# Substitutions in an antibody Fv against an HPr domain-containing protein

The target is an HPr domain-containing protein from Enterocloster.

Target sequence: MIKSAFSASDNQTLYRNQMKLLIQTGCKYSCRVTVDLAGRRFNAKSMMHIGDIKAGDRFELLFDGEDEIRALEEYSRVLETD

Starting Fv: VH: QVQLQESGPGLVKPSETLSLTCTVSGFSVSDGLWHWVRQAPGKGLEWLGVIYLGEITFYNTPFTSRLTISVDTSKNQFSLKLSSVTAADTAVYYCARYDSEGLDHWGQGTLVTVSS VL: EIVLTQSPDFQSVTPKEKVTITCRASQSVGSDLHWYQQKPDQSPKLLIKHASQSLSGIPSRFSGSGSGTDFTLTINSLEAEDAATYYCQQDKTNVLTFGQGTKLEIK

A model of the two together, with the target as the first chain:
């Protein structure tokens, strides 16, 4: 299991794109992907709970499974806004 | 203030497609989670499906082959299409918004009767 | 699918009584359970979010408790306007489900 920290953009257009990519990227990987949002944990592949991440929030992603390293690398790339 | 209002035909013939529109004001339909819920006369609430960020959908299992939820951003609306209807689809249909706090905004509901 | 079972289905109640409604989930939903009030001919209204969190504009007599599979909605001193049908709802998964409802009527 590996983890990394991420930020949701303050810019609404970038934020919306990040949330779409968060869900869509999870669909490519079999590993478990968990969001940790201020101590509360939920499945990153669940769209009901992804909406709990607001623009400007900090959160962590936890990856656990065979493809966890590839998943981390892609999430790091697609969620970067700079 | 976020407001939702359902519109569409109140009568639909069996085997045809039920089509409803929810007009959203006070918030962009391109953001957030937009739901359809129905209630048959004298019965409980039944969740139909959701659209997130205008693209990503989940449907309740019995409806996966018949239900389509879509967004029209130019009119700030989201829509329901339910194909091949029967009398069992007669219900009040609600549109609703989810914002991390449950389904916190609901339309007033519209009755759709499926009858010959 | 997560099935939510409410108890009782119906209750005739007297004003000022304490009323308890239960909701049991077929599998754990953590705290991802919400309560709604629906008065006749009206849309549902969110009462309690995340099992026990209160909402602005909801009277303090309404409270929620529980986690996992067993949840309770309590009305500590019933008012006549509380006559309604009450629903629990889970969103632990991407397929939302509602309980069958509990109807409260005033004696």

All structures, and every gain, loss or neutral effect described here, are computational estimates rather than measurements.

## Contacts with the target helices

The first mutant, H:Y52L, is predicted to be deleterious and is dropped. (H: and L: mark the heavy and light chains, target residues have no prefix, and each chain is numbered sequentially.) In CDR-H2, H:Tyr52 rests against Met19, Ile23, Met47 and Ile50. With leucine the complex cannot be modelled confidently, suggesting that this hydrophobic patch needs the broader aromatic ring.

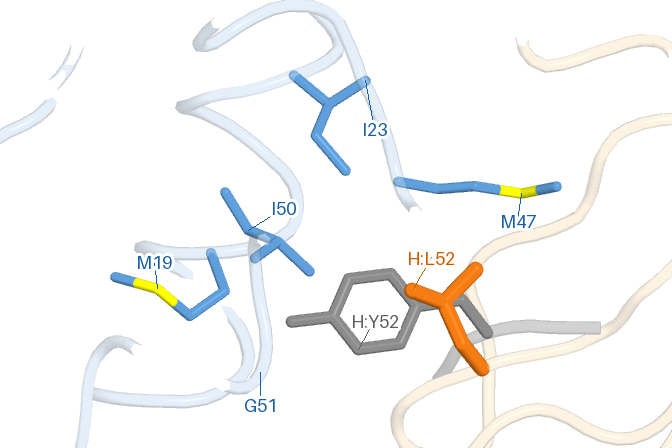
H:Y52L beside Met19, Ile23, Met47, Ile50 and Gly51, with the old side chain gray, the new one orange and target residues blue. Here and below, any dashes link polar atoms that lie close in one sampled model; some don't hold up in repeat predictions, and the text doesn't count them.

H:D31S + L:D32S ranks worse, so the starting design stays. H:Asp31 in CDR-H1 forms a salt bridge with Arg16, and L:Asp32 in CDR-L1 lies against His49. The mutant has no reliable placement. Losing the charge pair is a plausible cause, but either serine could be responsible.

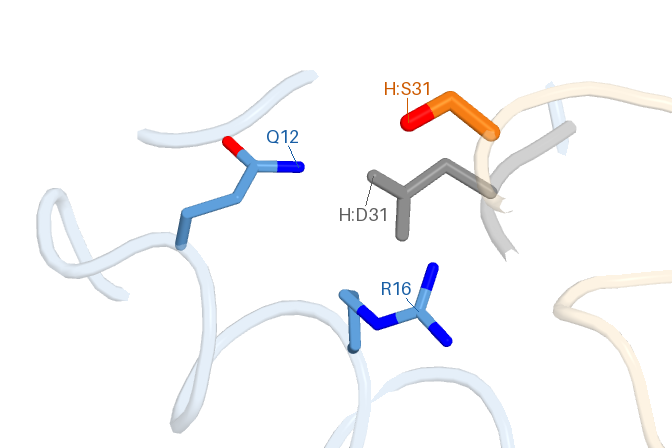
H:D31S with Gln12 and Arg16.

H:S30D + H:Y98K is predicted to boost binding and becomes the best design so far. In CDR-H3, H:Tyr98 only grazes Met48 and Asp52, whereas lysine lies along Met48 and hydrogen-bonds to its backbone. H:Asp30 keeps the serine's backbone hydrogen bond to Arg16, and H:Leu53 gains one to the same residue. Both a flexible hydrogen-bond donor and an acid near arginine could help.

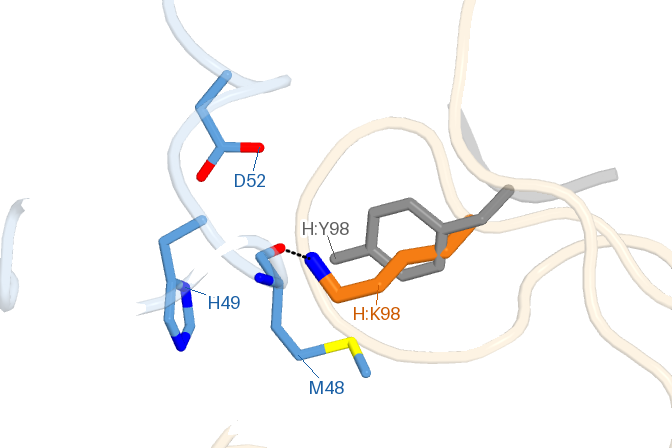
H:Y98K with Met48, His49 and Asp52.

With H:V50Q + L:D91S, predicted binding is far weaker, and neither substitution is kept. H:Val50 contacts Met47 and Met48, while L:Asp91 in CDR-L3 touches Met48 and makes a backbone hydrogen bond to His49. No dependable complex emerges. A polar amide may suit the methionines poorly, or serine may support the light-chain loop less well.

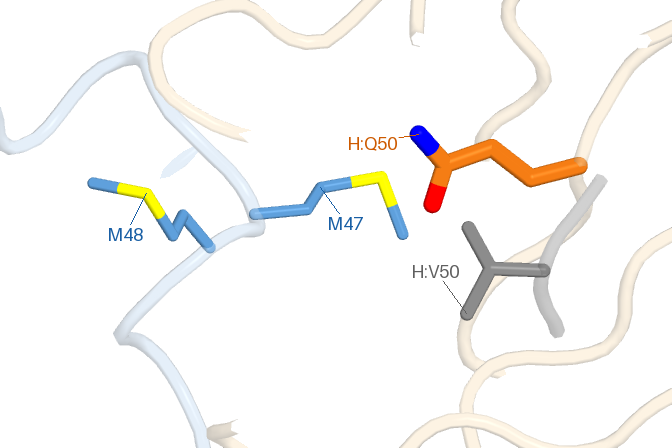
H:V50Q with Met47 and Met48.

## CDR-H2 and the surrounding loops

The modelled interaction gets weaker with H:L53I + H:E101Q, which is set aside. H:Ile53 still meets Arg16 and Lys20 but lacks the leucine's backbone hydrogen bond to Arg16. In CDR-H3, neutral H:Gln101 gives up the glutamate's salt bridge to Arg40 and finds no lasting partner. A new contact between H:Ser100 and Asp52 apparently does not compensate.

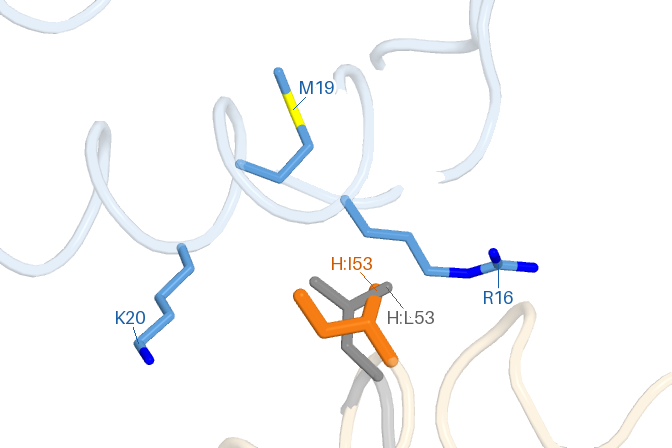
H:L53I with Arg16, Met19 and Lys20.

H:G54F + L:T93S is predicted to be strongly deleterious and is discarded. H:Gly54 has no consistent target contact, and L:Thr93 only brushes Ser46 and Met48. These contacts do not explain why the mutant cannot be placed with confidence. Possibly the CDR-H2 turn needs glycine's backbone freedom.

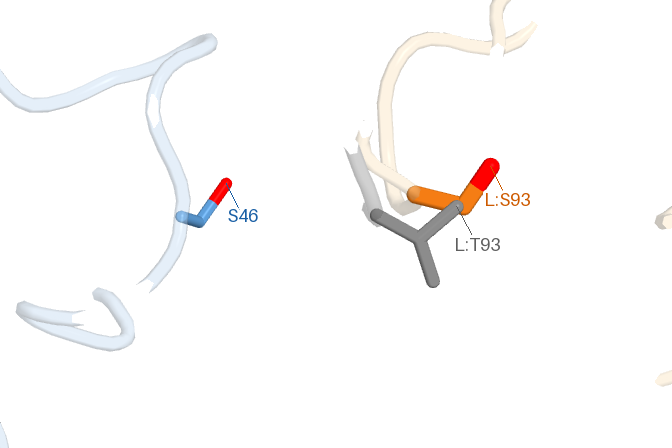
L:T93S with Ser46.

H:L53I + H:I56V ranks far worse than the best design so far. H:Leu53 contacts Arg16 and Lys20, and H:Ile56 spans Lys20 and Met47. Although both substitutions are conservative, the binding geometry becomes uncertain. Moving one branch point while shortening the nearby side chain may loosen the fit around Lys20.

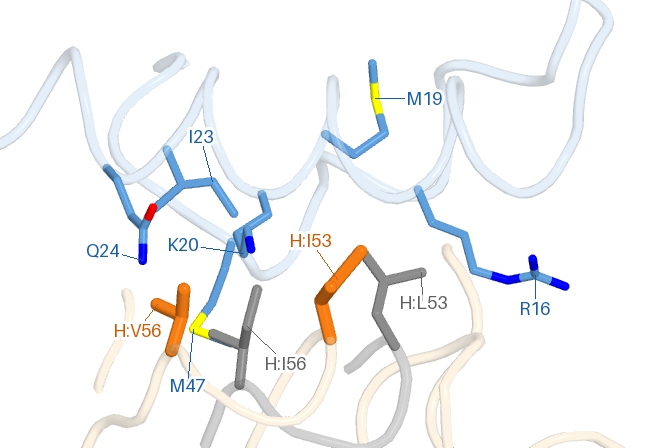
H:L53I + H:I56V with Arg16, Met19, Lys20, Ile23, Gln24 and Met47.

H:I56F is predicted to be beneficial and is carried forward. Phenylalanine retains the contacts with Lys20 and Met47 and also reaches Ile23 and Gln24, so wider coverage of the helix probably contributes. Elsewhere, H:Leu53 reaches Met19, H:Lys98 forms a salt bridge with Asp52, and H:Asp99 gains a backbone hydrogen bond to Lys54. In exchange, H:Asp30 loses its backbone hydrogen bond to Arg16, H:Leu33 leaves Met47, and H:Trp47 leaves Met48.

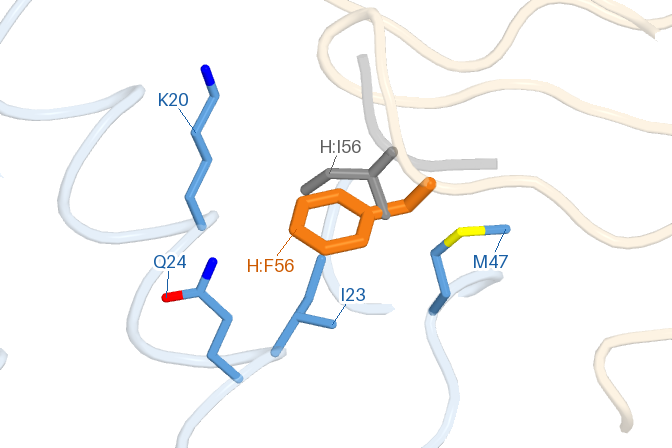
H:I56F with Lys20, Ile23, Gln24 and Met47.

## Around Met19, Met47 and Met48

H:H35L + H:L53W is predicted to diminish binding sharply and is not kept. H:His35 in CDR-H1 sits against Met48, and H:Leu53 fits among Arg16, Met19 and Lys20. The mutant yields no trustworthy arrangement. Tryptophan may be too bulky here, although replacing the histidine could also disturb the surface that holds Met48.

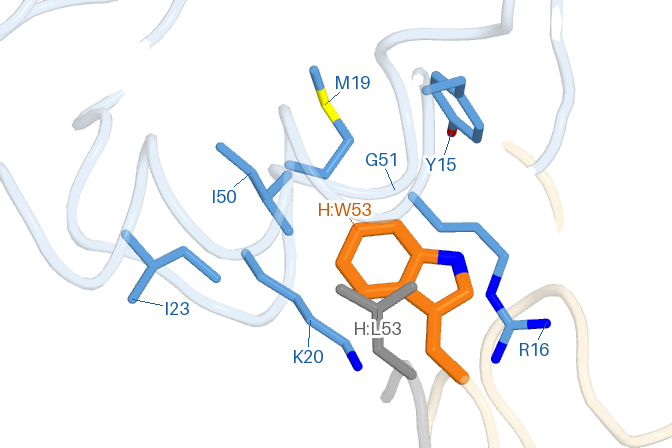
H:L53W with nearby target residues, including Tyr15, Arg16, Met19 and Lys20.

Predicted binding is much weaker for H:F56S + L:N94S, which is also dropped. The substitutions remove the ring covering Lys20, Ile23, Gln24 and Met47, along with the CDR-L3 amide that hydrogen-bonds to Ser46 and the backbone of Met47 and Met48. New contacts cannot be assigned reliably, but serine is probably too short for either role.

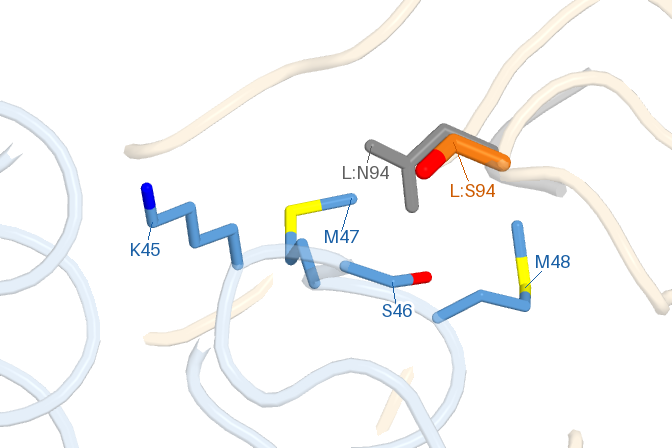
L:N94S, overlaid on the earlier design's pose, with Lys45, Ser46, Met47 and Met48.

H:L33I + H:L53D ranks far worse, leaving the best design so far unchanged. H:Leu33 contacts Met48, while H:Leu53 lies against Arg16, Met19 and Lys20. The mutant has no well-defined binding mode. Despite the positive charges nearby, aspartate may be a poor replacement because arginine and lysine also offer long nonpolar stems for packing. The isoleucine's share is unknown.

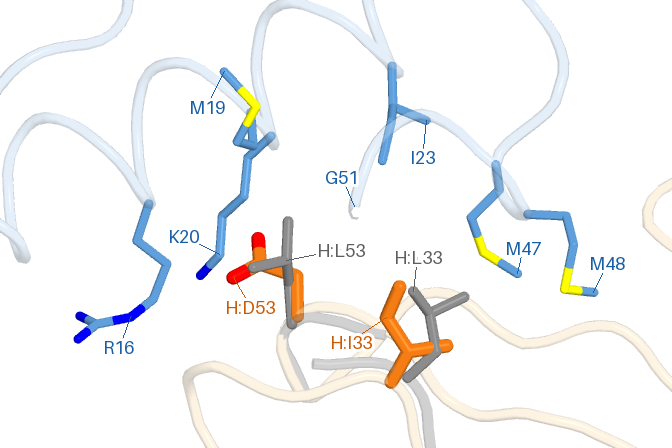
H:L33I + H:L53D, overlaid on the earlier design's pose, with target residues including Arg16, Met19, Lys20 and Met48.

## The helix from Gln12 to Gln24

The reversion H:D30S is predicted to be deleterious, so aspartate stays. H:Asp30 rests against Arg16, which serine hardly reaches, and neighboring H:Asp31 loses a hydrogen bond to Gln12. This single substitution shows that the aspartate contributes in the current design, perhaps through attraction to the arginine.

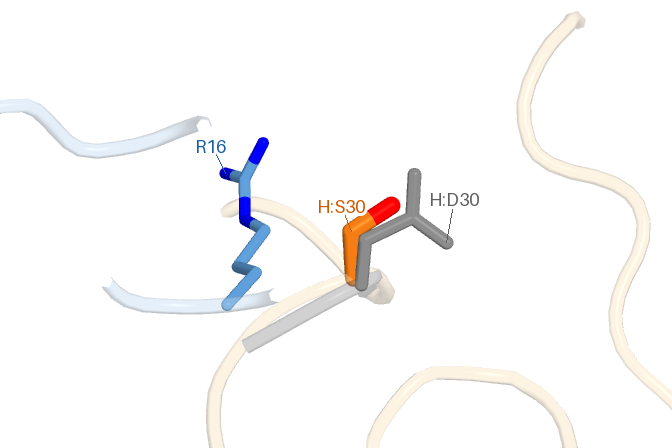
H:D30S with Arg16.

With H:F56L, the modelled interaction gets far weaker, and phenylalanine is retained. Leucine touches Lys20 but loses Ile23, Gln24 and Met47. Hydrogen bonds from H:Asp31 to Gln12, H:Asp99 to Lys54 and L:Asn94 to Met48 disappear, and H:Arg97 approaches the like-charged Lys54. Although H:Trp47 gains contact with Met48 and H:Tyr52 with Met19, a smaller aliphatic side chain seems unable to seat the Fv as the ring does.

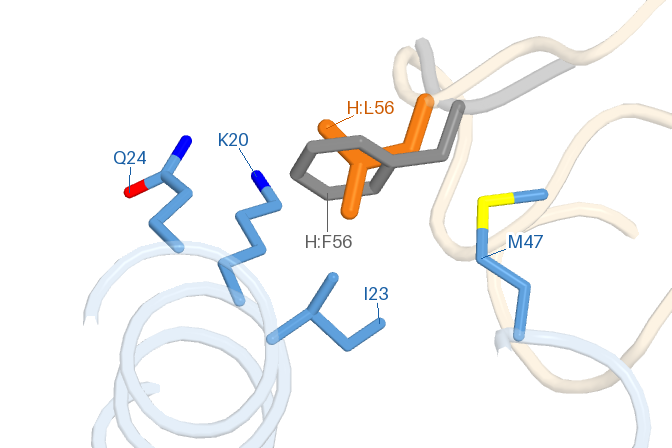
H:F56L with Lys20, Ile23, Gln24 and Met47.

H:L53R + H:S100R is predicted to diminish binding greatly and is set aside. H:Leu53 adjoins Arg16, Met19 and Lys20, whereas H:Ser100 in CDR-H3 only skims Asp52 and Lys54. The mutant cannot be positioned reliably. Repulsion of H:Arg53 by Arg16 and Lys20 is plausible, but the pair does not isolate it.

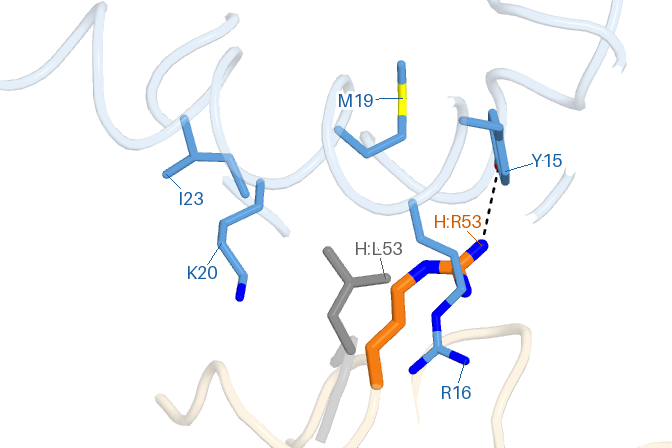
H:L53R with Tyr15, Arg16, Met19, Lys20 and Ile23.

H:D31R ranks far worse and is discarded. The aspartate hydrogen-bonds to Gln12 and forms a salt bridge with Arg16. Reversing its charge leaves no convincing complex, probably because attraction to Arg16 turns into repulsion.

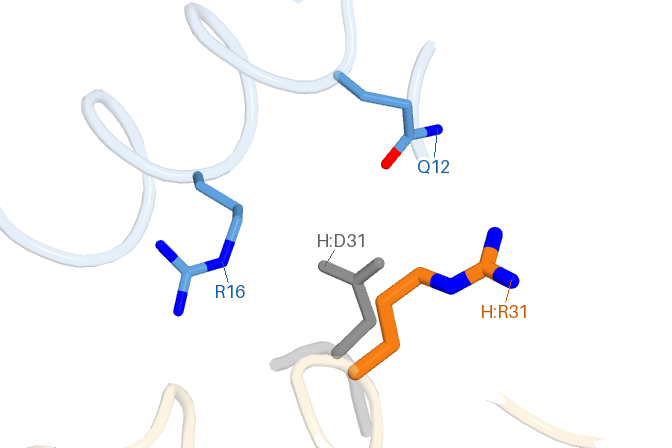
H:D31R with Gln12 and Arg16.

## The surface from Arg40 to Asp57

Predicted binding is stronger with H:S100R + L:T93E, and both substitutions are kept. Where serine makes only glancing contact, H:Arg100 lies along Lys54, hydrogen-bonds to the Asp52 backbone and forms a salt bridge with Asp57. L:Glu93 trades the threonine's faint touch on Met48 for a hydrogen bond to Asn43. Either longer side chain could account for the gain. The result also points to H:L53R as the likelier problem in the earlier double-arginine mutant.

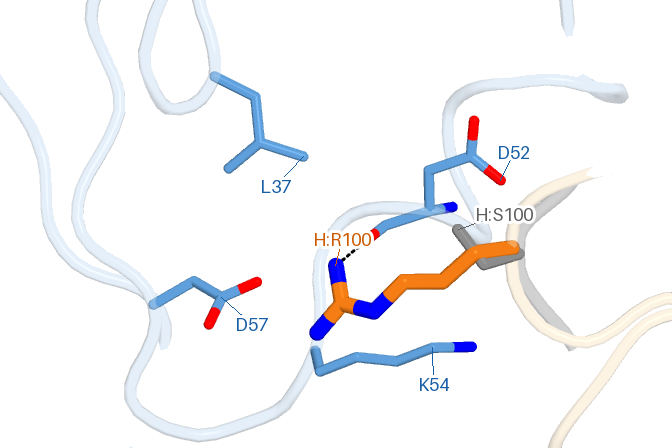
H:S100R with Leu37, Asp52, Lys54 and Asp57.

H:V50F + L:D32E is predicted to be roughly neutral and is not adopted. Phenylalanine presses against Met47 and Met48, which H:Val50 now scarcely touches, and L:Glu32 preserves the aspartate's salt bridge with Arg40. L:Asp91 gains contact with Met48, but H:Tyr52 loses Met47, so the gains and losses may cancel.

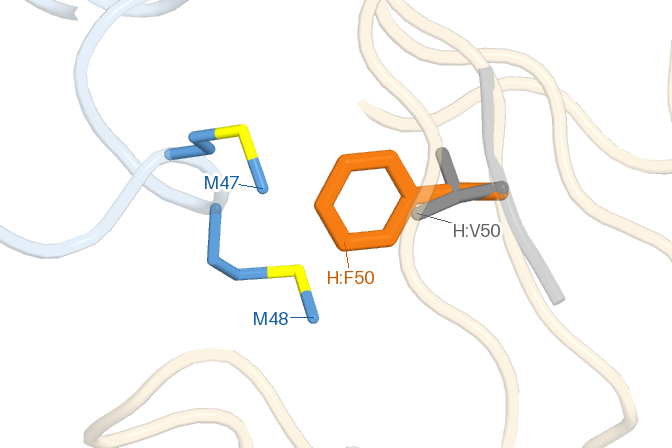
H:V50F with Met47 and Met48.

## The whole interface

The best design overall carries H:S30D + H:I56F + H:Y98K + H:S100R + L:T93E. It ranks far better than the start, and its interface is predicted with moderate confidence.

Final Fv: VH: QVQLQESGPGLVKPSETLSLTCTVSGFSVDDGLWHWVRQAPGKGLEWLGVIYLGEFTFYNTPFTSRLTISVDTSKNQFSLKLSSVTAADTAVYYCARKDREGLDHWGQGTLVTVSS VL: EIVLTQSPDFQSVTPKEKVTITCRASQSVGSDLHWYQQKPDQSPKLLIKHASQSLSGIPSRFSGSGSGTDFTLTINSLEAEDAATYYCQQDKENVLTFGQGTKLEIK

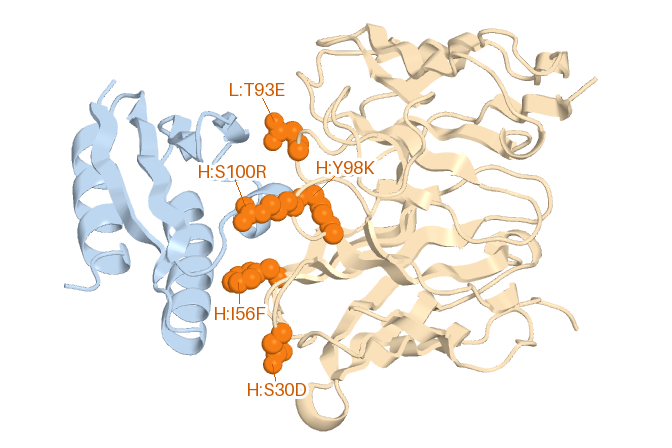
The final complex, with the target pale blue, the Fv pale orange and side chains that differ from the start as orange spheres.

The predictions favor an aromatic center over Ile23 and Met47, supplied by H:Tyr52 and H:Phe56, and acids at H:30 and H:31 facing Arg16. Single substitutions support each of these choices.

The remaining preferences rest on paired substitutions and modelled contacts. H:Leu53 suits the surface formed by Arg16, Met19 and Lys20, and every mutant replacing it ranks worse. H:Leu33 and H:His35 flank Met48, while L:Asn94 hydrogen-bonds to Ser46 and the methionine backbones. Long basic side chains at H:98 and H:100 reach Asp52 and Asp57, acids at H:101 and L:32 pair with Arg40, and L:Glu93 reaches Asn43.

The predictions disfavor shrinking the central aromatics, placing positive charge beside Arg16 and, less certainly, trading established polar contacts for serine. Extra bulk appears most useful where it reaches additional target surface, as H:Phe56 does.